# Reading an antibody interface on ThiS, mutation by mutation

The surface this antibody Fv covers is mostly loops, along with a short helical stretch and a little strand. It belongs to the thiamine biosynthesis protein ThiS from Aliidiomarina minuta. Every structure and binding effect here is a computer prediction, not a measurement.

Target: MIAQLVLFIIRRFPVQIIFNQQRLEISTGLSISALLEQQNIPIQGVAVAVNNEVIPRSLWQEVGIQEQDQVAVFQAVAGG

Starting design: VH: QVQLQESGPGLVAPSQSLSITCTVSGFSLSHLDVNWVRQPPGKGLEWLGMIRSNGNTYYNSALKSRLSISKDNSKSQVFLKMNSLHTDDTARYYCARDVGNAMAYWGQGTTVTVSS VL: DIVLTQSPASLSASVGETVTITCRASGNIYDVLAWYQQKQGKSPQLLVYYADTLADGVPSRFSGSGSGTQYSLKINSLQPDDFGSYYCQHHYTPRTFGGGTKLEIK

Numbering runs sequentially along each chain. Antibody residues are marked VH or VL, and unmarked residues belong to ThiS. Each variant is compared with the parent sequence, the best design up to that point.

## VL Y92N

VL Y92, in CDR-L3, rests against V15 and T28. Can a small amide replace the ring?

Result: The variant is predicted to bind worse. Asparagine only grazes both residues, probably giving up packing without a hydrogen bond in return.

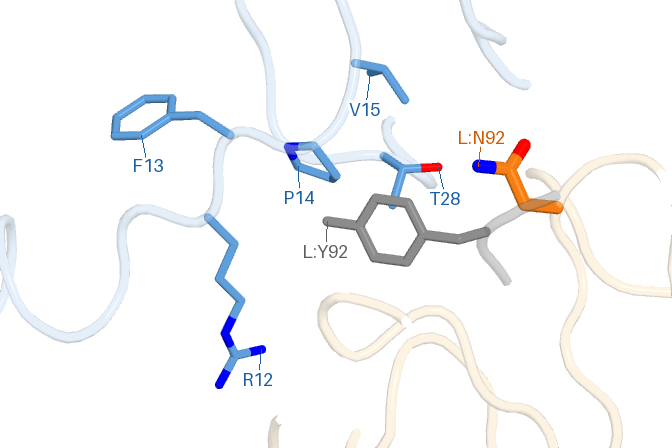
VL Y92N near P14, V15 and T28, with the old side chain gray, the new one orange and target residues blue. Here and below, any dashes link polar atoms that lie close in one sampled model; a bond that most other predictions lack is treated as absent in the text.

## VL Y30H/Y50R

VL Y30 in CDR-L1 lies against F13 and P14, while VL Y50 in CDR-L2 hydrogen-bonds to S27. What happens when both tyrosines go?

Result: This pair comes out far behind in the prediction. Histidine keeps only P14, and arginine merely brushes G29 and L30. VH N101 also loses its backbone bond to G29, and VL Y92 leaves V15, so the cost may be spread widely.

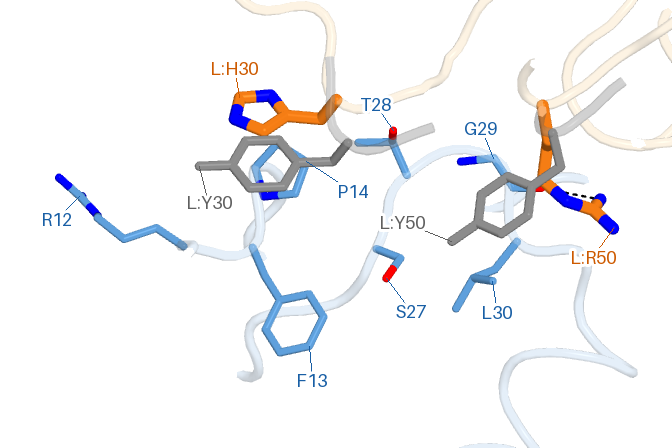
VL Y30H/Y50R with F13, P14, S27, G29 and L30.

## VH G100Q and VL V32A

VH G100, in CDR-H3, makes a backbone-to-backbone hydrogen bond with E62, and VL V32 touches T28. How does growing one and trimming the other play out?

Result: The variant is predicted to bind better and becomes the parent sequence. Glutamine keeps the E62 bond, packs against S31 and E62, and hydrogen-bonds to the Q61 backbone. Alanine has no steady contact. The pose shifts, bringing VH N54 to N51 and VH N101 to G64, while VH H31 leaves E53 and VH L32 leaves V63. Glutamine's reach plausibly helps, though neither mutation is tested alone.

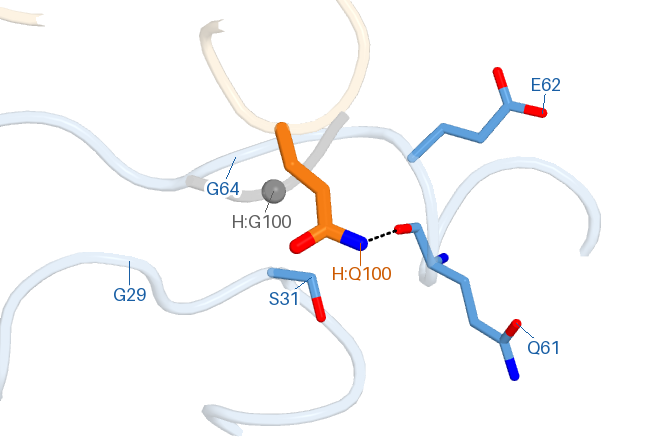
VH G100Q with S31, Q61 and E62.

## VH R97M/N101R

Within CDR-H3, VH R97 forms a salt bridge with E62, and VH N101 touches G64 and hydrogen-bonds to Q66. Can the positive charge move along the loop?

Result: Predicted binding is far worse, and the model finds no reliable pose. Methionine cannot form the salt bridge and arginine may crowd position 101, but there are no trustworthy contacts to confirm either idea.

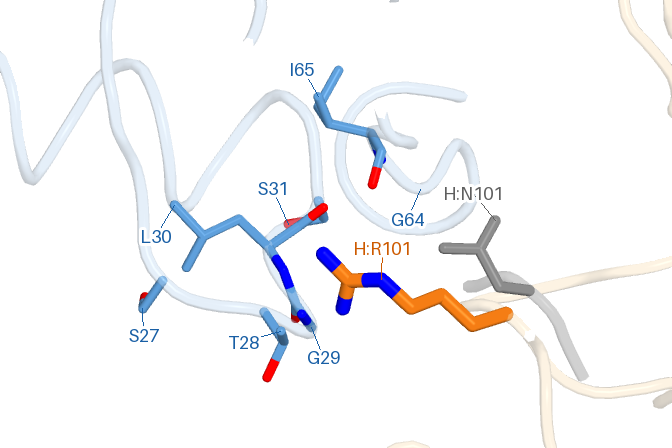
VH N101R laid onto the parent's pose, near G29, G64 and I65.

## VH R52K and VL Y30Q

VH R52, in CDR-H2, contacts Q66 and forms a salt bridge with D69. The backbone of VL Y30 now hydrogen-bonds to T28. Will lysine and glutamine serve?

Result: They fall far behind in the prediction. Lysine bonds to Q66 but misses D69, and glutamine touches F13 without the T28 bond. Either loss could matter.

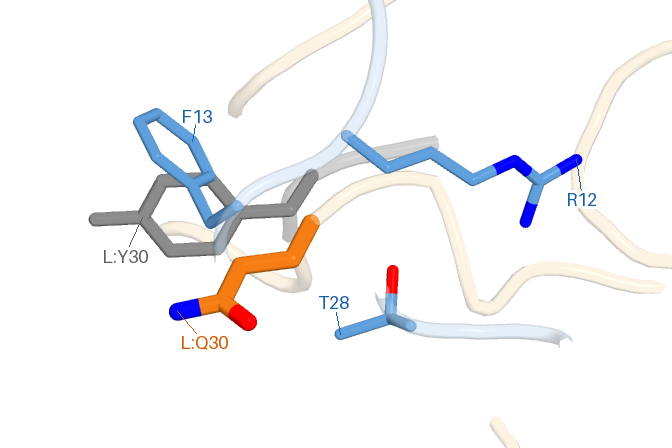
VL Y30Q with R12, F13 and T28.

## VL Y50R/Y92D

VL Y50 now sits against T28 and G29, while VL Y92 only skims T28. How do charged side chains fare here?

Result: The pair comes out ahead in the prediction and is carried forward. Arginine hydrogen-bonds to the G29 backbone and aspartate to T28, while VH H31 regains E53 and VH L32 regains V63. This loop's exposed polar groups seem to suit such partners. VL Y50R also appeared in a losing variant, so its value may depend on the pose and accompanying mutation.

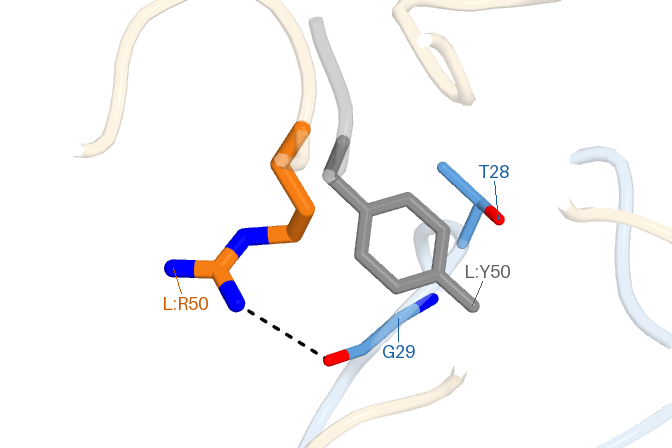
VL Y50R with T28 and G29.

## VH D33L/R52K

VH D33, in CDR-H1, hydrogen-bonds to Q66, which VH R52 touches while pairing with D69. What do leucine and lysine make of this polar patch?

Result: The variant is predicted to bind worse. Lysine keeps the salt bridge this time and bonds to Q66, but leucine hardly reaches Q66 and VH N101 no longer packs there. The missing aspartate bond is a plausible cause.

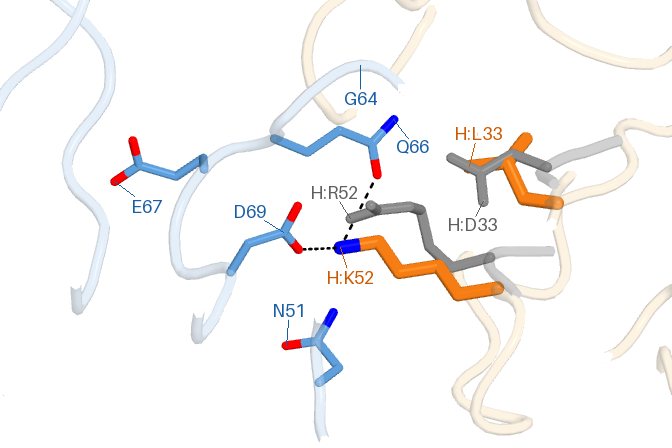
VH D33L/R52K with Q66, E67 and D69.

## VL H91V

VL H91 makes only glancing contact with T28. Does valine change anything?

Result: The prediction is about level, so the parent sequence stays. Valine has no steady contact and VH N101 slips off G29, suggesting that neither contact contributes much.

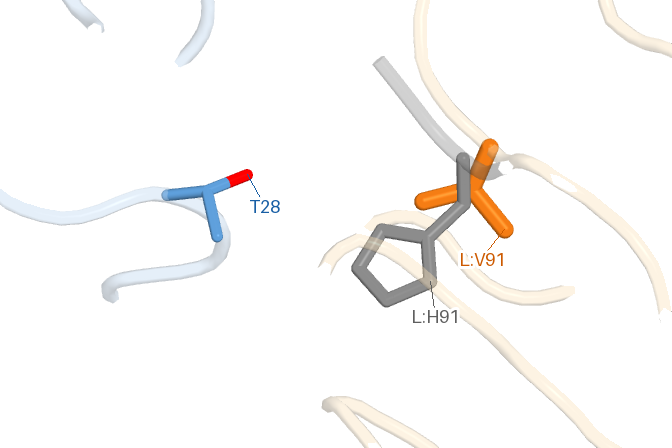
VL H91V with T28.

## VH H31F/R52N

VH H31 lies across E53, I55, P56 and L59, and VH R52 engages Q66 and D69. What if both become uncharged residues?

Result: The variant is predicted to bind far worse. Phenylalanine covers the same patch, while asparagine bonds to Q66 but cannot form the D69 salt bridge. That is the likelier problem, although VH N54 and VH N101 also lose contacts.

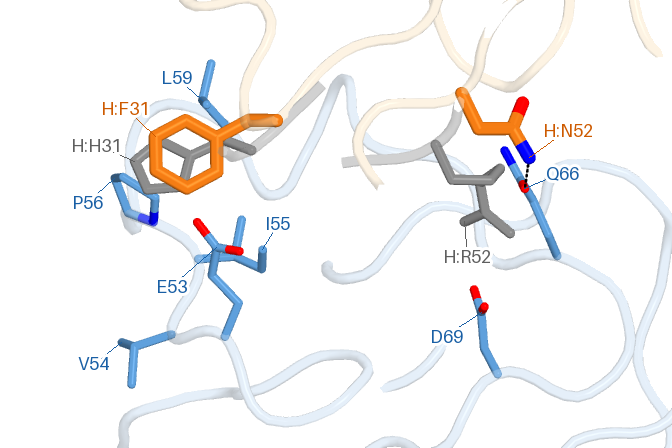
VH H31F/R52N with E53, I55, P56, L59, Q66 and D69.

## VL T93Y

VL T93 scarcely reaches Q66. Does a longer side chain make a difference?

Result: Predicted binding is essentially unchanged, and the mutation is not kept. Tyrosine packs against Q66 and hydrogen-bonds to it, while VH N101 loses G29. A new hydrogen bond need not be a net gain, perhaps because it replaces one with water.

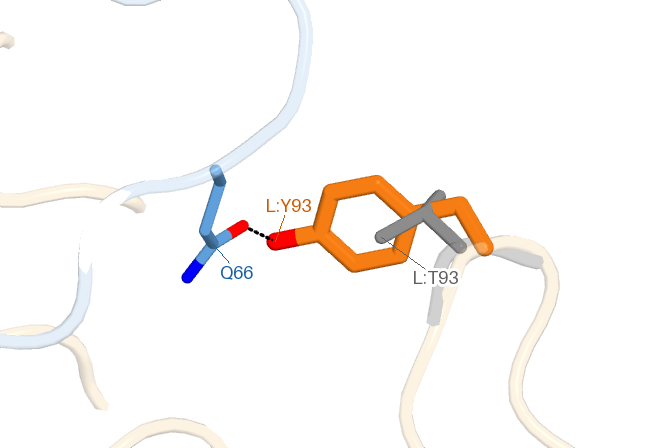
VL T93Y with Q66.

## VH R52M/N54K

VH R52 pairs with D69, and nearby VH N54 touches N51. Can position 54 supply the charge instead?

Result: The variant comes out behind in the prediction. Lysine does take over the salt bridge, and methionine packs against Q66. However, VH D33 loses its bond to Q66 and VH N101 its bond to the I65 backbone, so arginine may also help organize its neighbors.

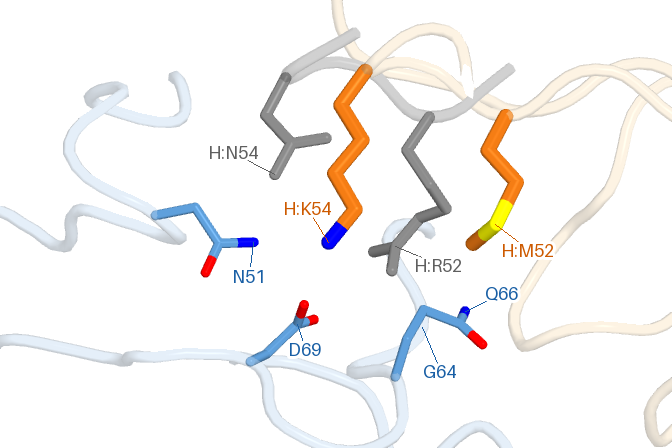
VH R52M/N54K with N51, G64, Q66 and D69.

## VH Y105R and VL D31F

VH Y105 brushes E62, and VL D31 brushes T28. Do these fringe positions matter?

Result: The pair is predicted to bind worse. Arginine finds no steady partner and phenylalanine still only skims T28, so the contacts do not explain the drop.

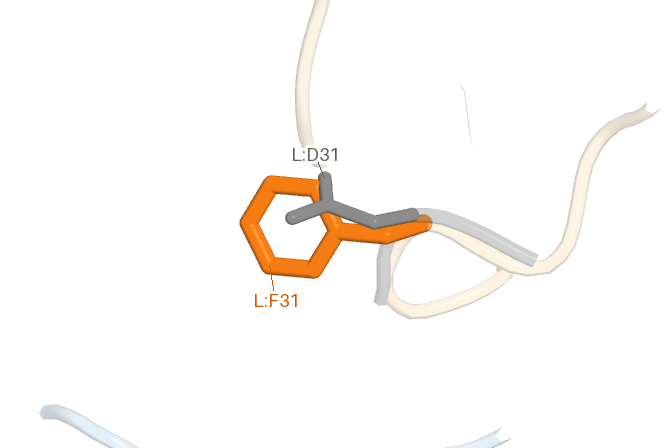
VL D31F, with no target residue close enough to draw.

## VH S30N/R52S

VH S30 grazes E53, while VH R52 spans Q66 and D69. How do two small polar residues compare?

Result: They land far behind in the prediction. Asparagine still only grazes E53, and serine has no steady contact. VH N101 also lets go of Q66. Removing arginine probably undoes this polar cluster.

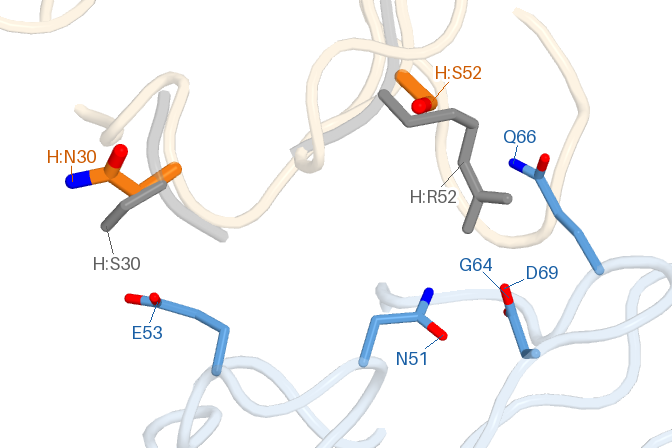
VH S30N/R52S with E53, Q66 and D69.

## VH N101A

VH N101 touches G29, G64 and Q66, and hydrogen-bonds to Q66 and the I65 backbone. What happens when it shrinks to alanine?

Result: The variant is predicted to bind better and becomes the parent sequence. Alanine keeps only the packing against Q66. Elsewhere, VL R50 trades packing on G29 for a bond to the T28 backbone, and VH N54 eases off N51. Asparagine's bonds may not have repaid the cost of burying it, or a smaller residue may let the loops settle.

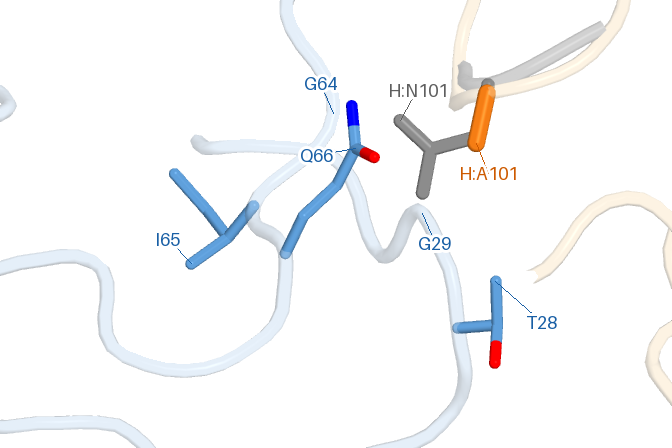
VH N101A with G29, G64, I65 and Q66.

## VH S30V

VH S30 sits just within reach of E53. What does a branched hydrophobic residue do there?

Result: The prediction is about even, and serine stays. Valine packs against E53, but a nonpolar group probably gains little beside a charged side chain.

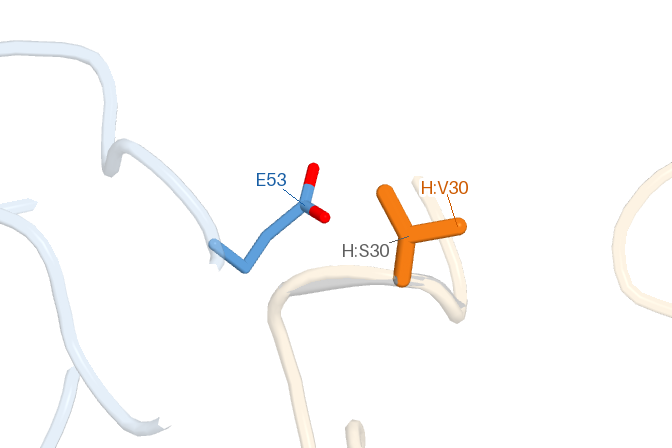
VH S30V with E53.

## VH N54L/V99A

VH N54 now barely meets N51, while VH V99 packs against E62. Can hydrophobic bulk move from CDR-H3 to CDR-H2?

Result: Predicted binding is far worse. Leucine packs against N51 and VH Y105 gains a bond to E62, but alanine hardly touches E62. Valine may shield the neighboring salt bridge, though leucine could share the blame.

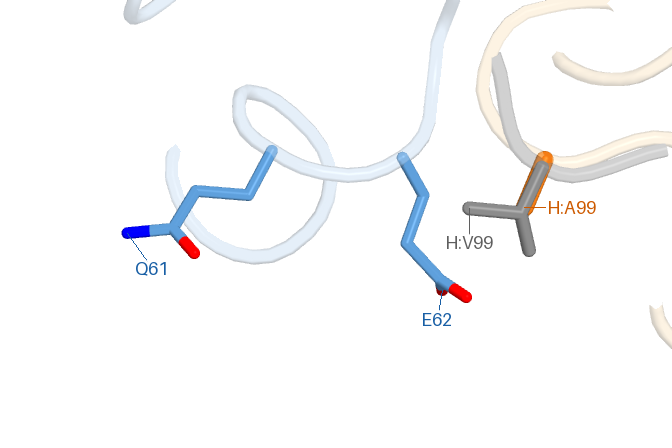
VH V99A with Q61 and E62.

## VH D33A and VL D92Q

VH D33 hydrogen-bonds to Q66, and VL D92 to T28. Are these aspartates replaceable?

Result: The variant comes out far behind in the prediction. Alanine has no steady contact, and glutamine only grazes P14 and T28. VH A101 also leaves Q66, and VL R50 loses its T28 bond. Both polar patches seem to loosen.

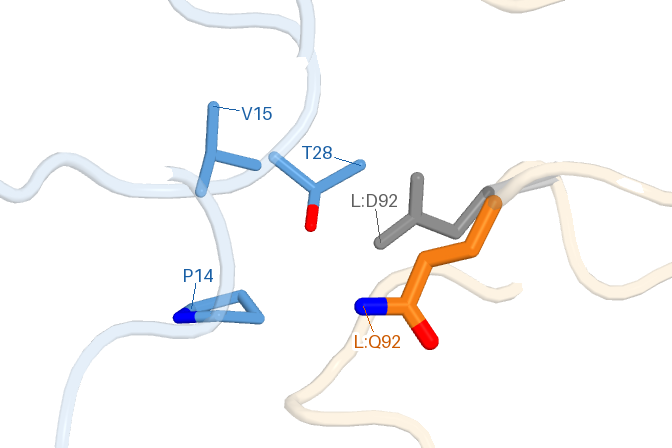
VL D92Q with P14, V15 and T28.

## VH R52Y and VL R95N

VH R52 engages Q66 and D69, while VL R95 only brushes Q66. Can tyrosine and asparagine stand in for the arginines?

Result: The pair is predicted to bind far worse, with no dependable pose. Losing the charge facing D69 would fit earlier variants, but the two mutations cannot be separated.

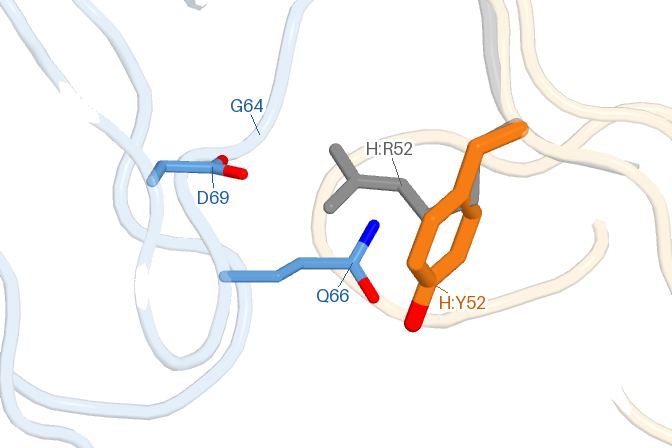
VH R52Y laid onto the parent's pose, near G64, Q66 and D69.

## The resulting design

The best design carries VH G100Q/N101A and VL V32A/Y50R/Y92D. It is predicted to bind far better than the start, with a confidently modelled interface.

Final design: VH: QVQLQESGPGLVAPSQSLSITCTVSGFSLSHLDVNWVRQPPGKGLEWLGMIRSNGNTYYNSALKSRLSISKDNSKSQVFLKMNSLHTDDTARYYCARDVQAAMAYWGQGTTVTVSS VL: DIVLTQSPASLSASVGETVTITCRASGNIYDALAWYQQKQGKSPQLLVYRADTLADGVPSRFSGSGSGTQYSLKINSLQPDDFGSYYCQHHDTPRTFGGGTKLEIK

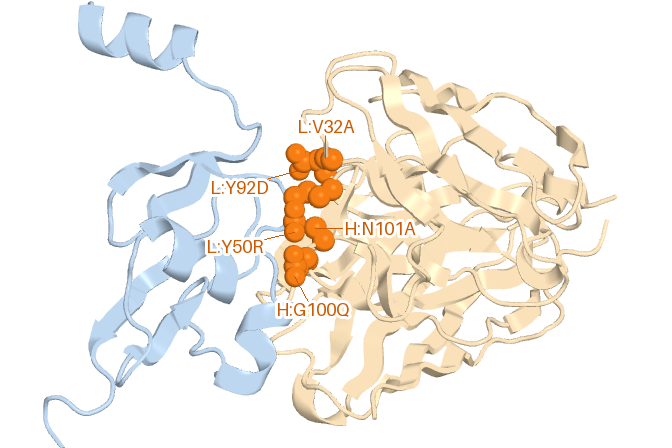
The whole final complex, with ThiS pale blue, the antibody pale orange and the changed side chains as orange spheres.

## What ThiS wants from a binder

The predictions favor arginines facing two acidic residues: VH R52 at D69 and VH R97 at E62. Every variant replacing either falls behind, though each carries a second mutation. Around E62, they favor valine at VH 99 for packing and glutamine at VH 100 to reach the Q61 backbone. Beside Q66, they favor a hydrogen-bonding aspartate at VH 33 and a small residue at VH 101, where alanine gives the only gain traced to a single mutation.

Ring and aliphatic side chains cover the less polar spots: VH H31 and VH L32 around L59, and VL Y30 on P14. The loop at T28 and G29 suits the hydrogen-bonding combination of VL R50 and VL D92, with little VL A32 alongside.

The predictions argue against removing the salt bridges, putting nonpolar residues at VH 33, or using an amide at VL 92. Extra contacts at the rim, as at VH 30 and VL 93, bring no predicted benefit.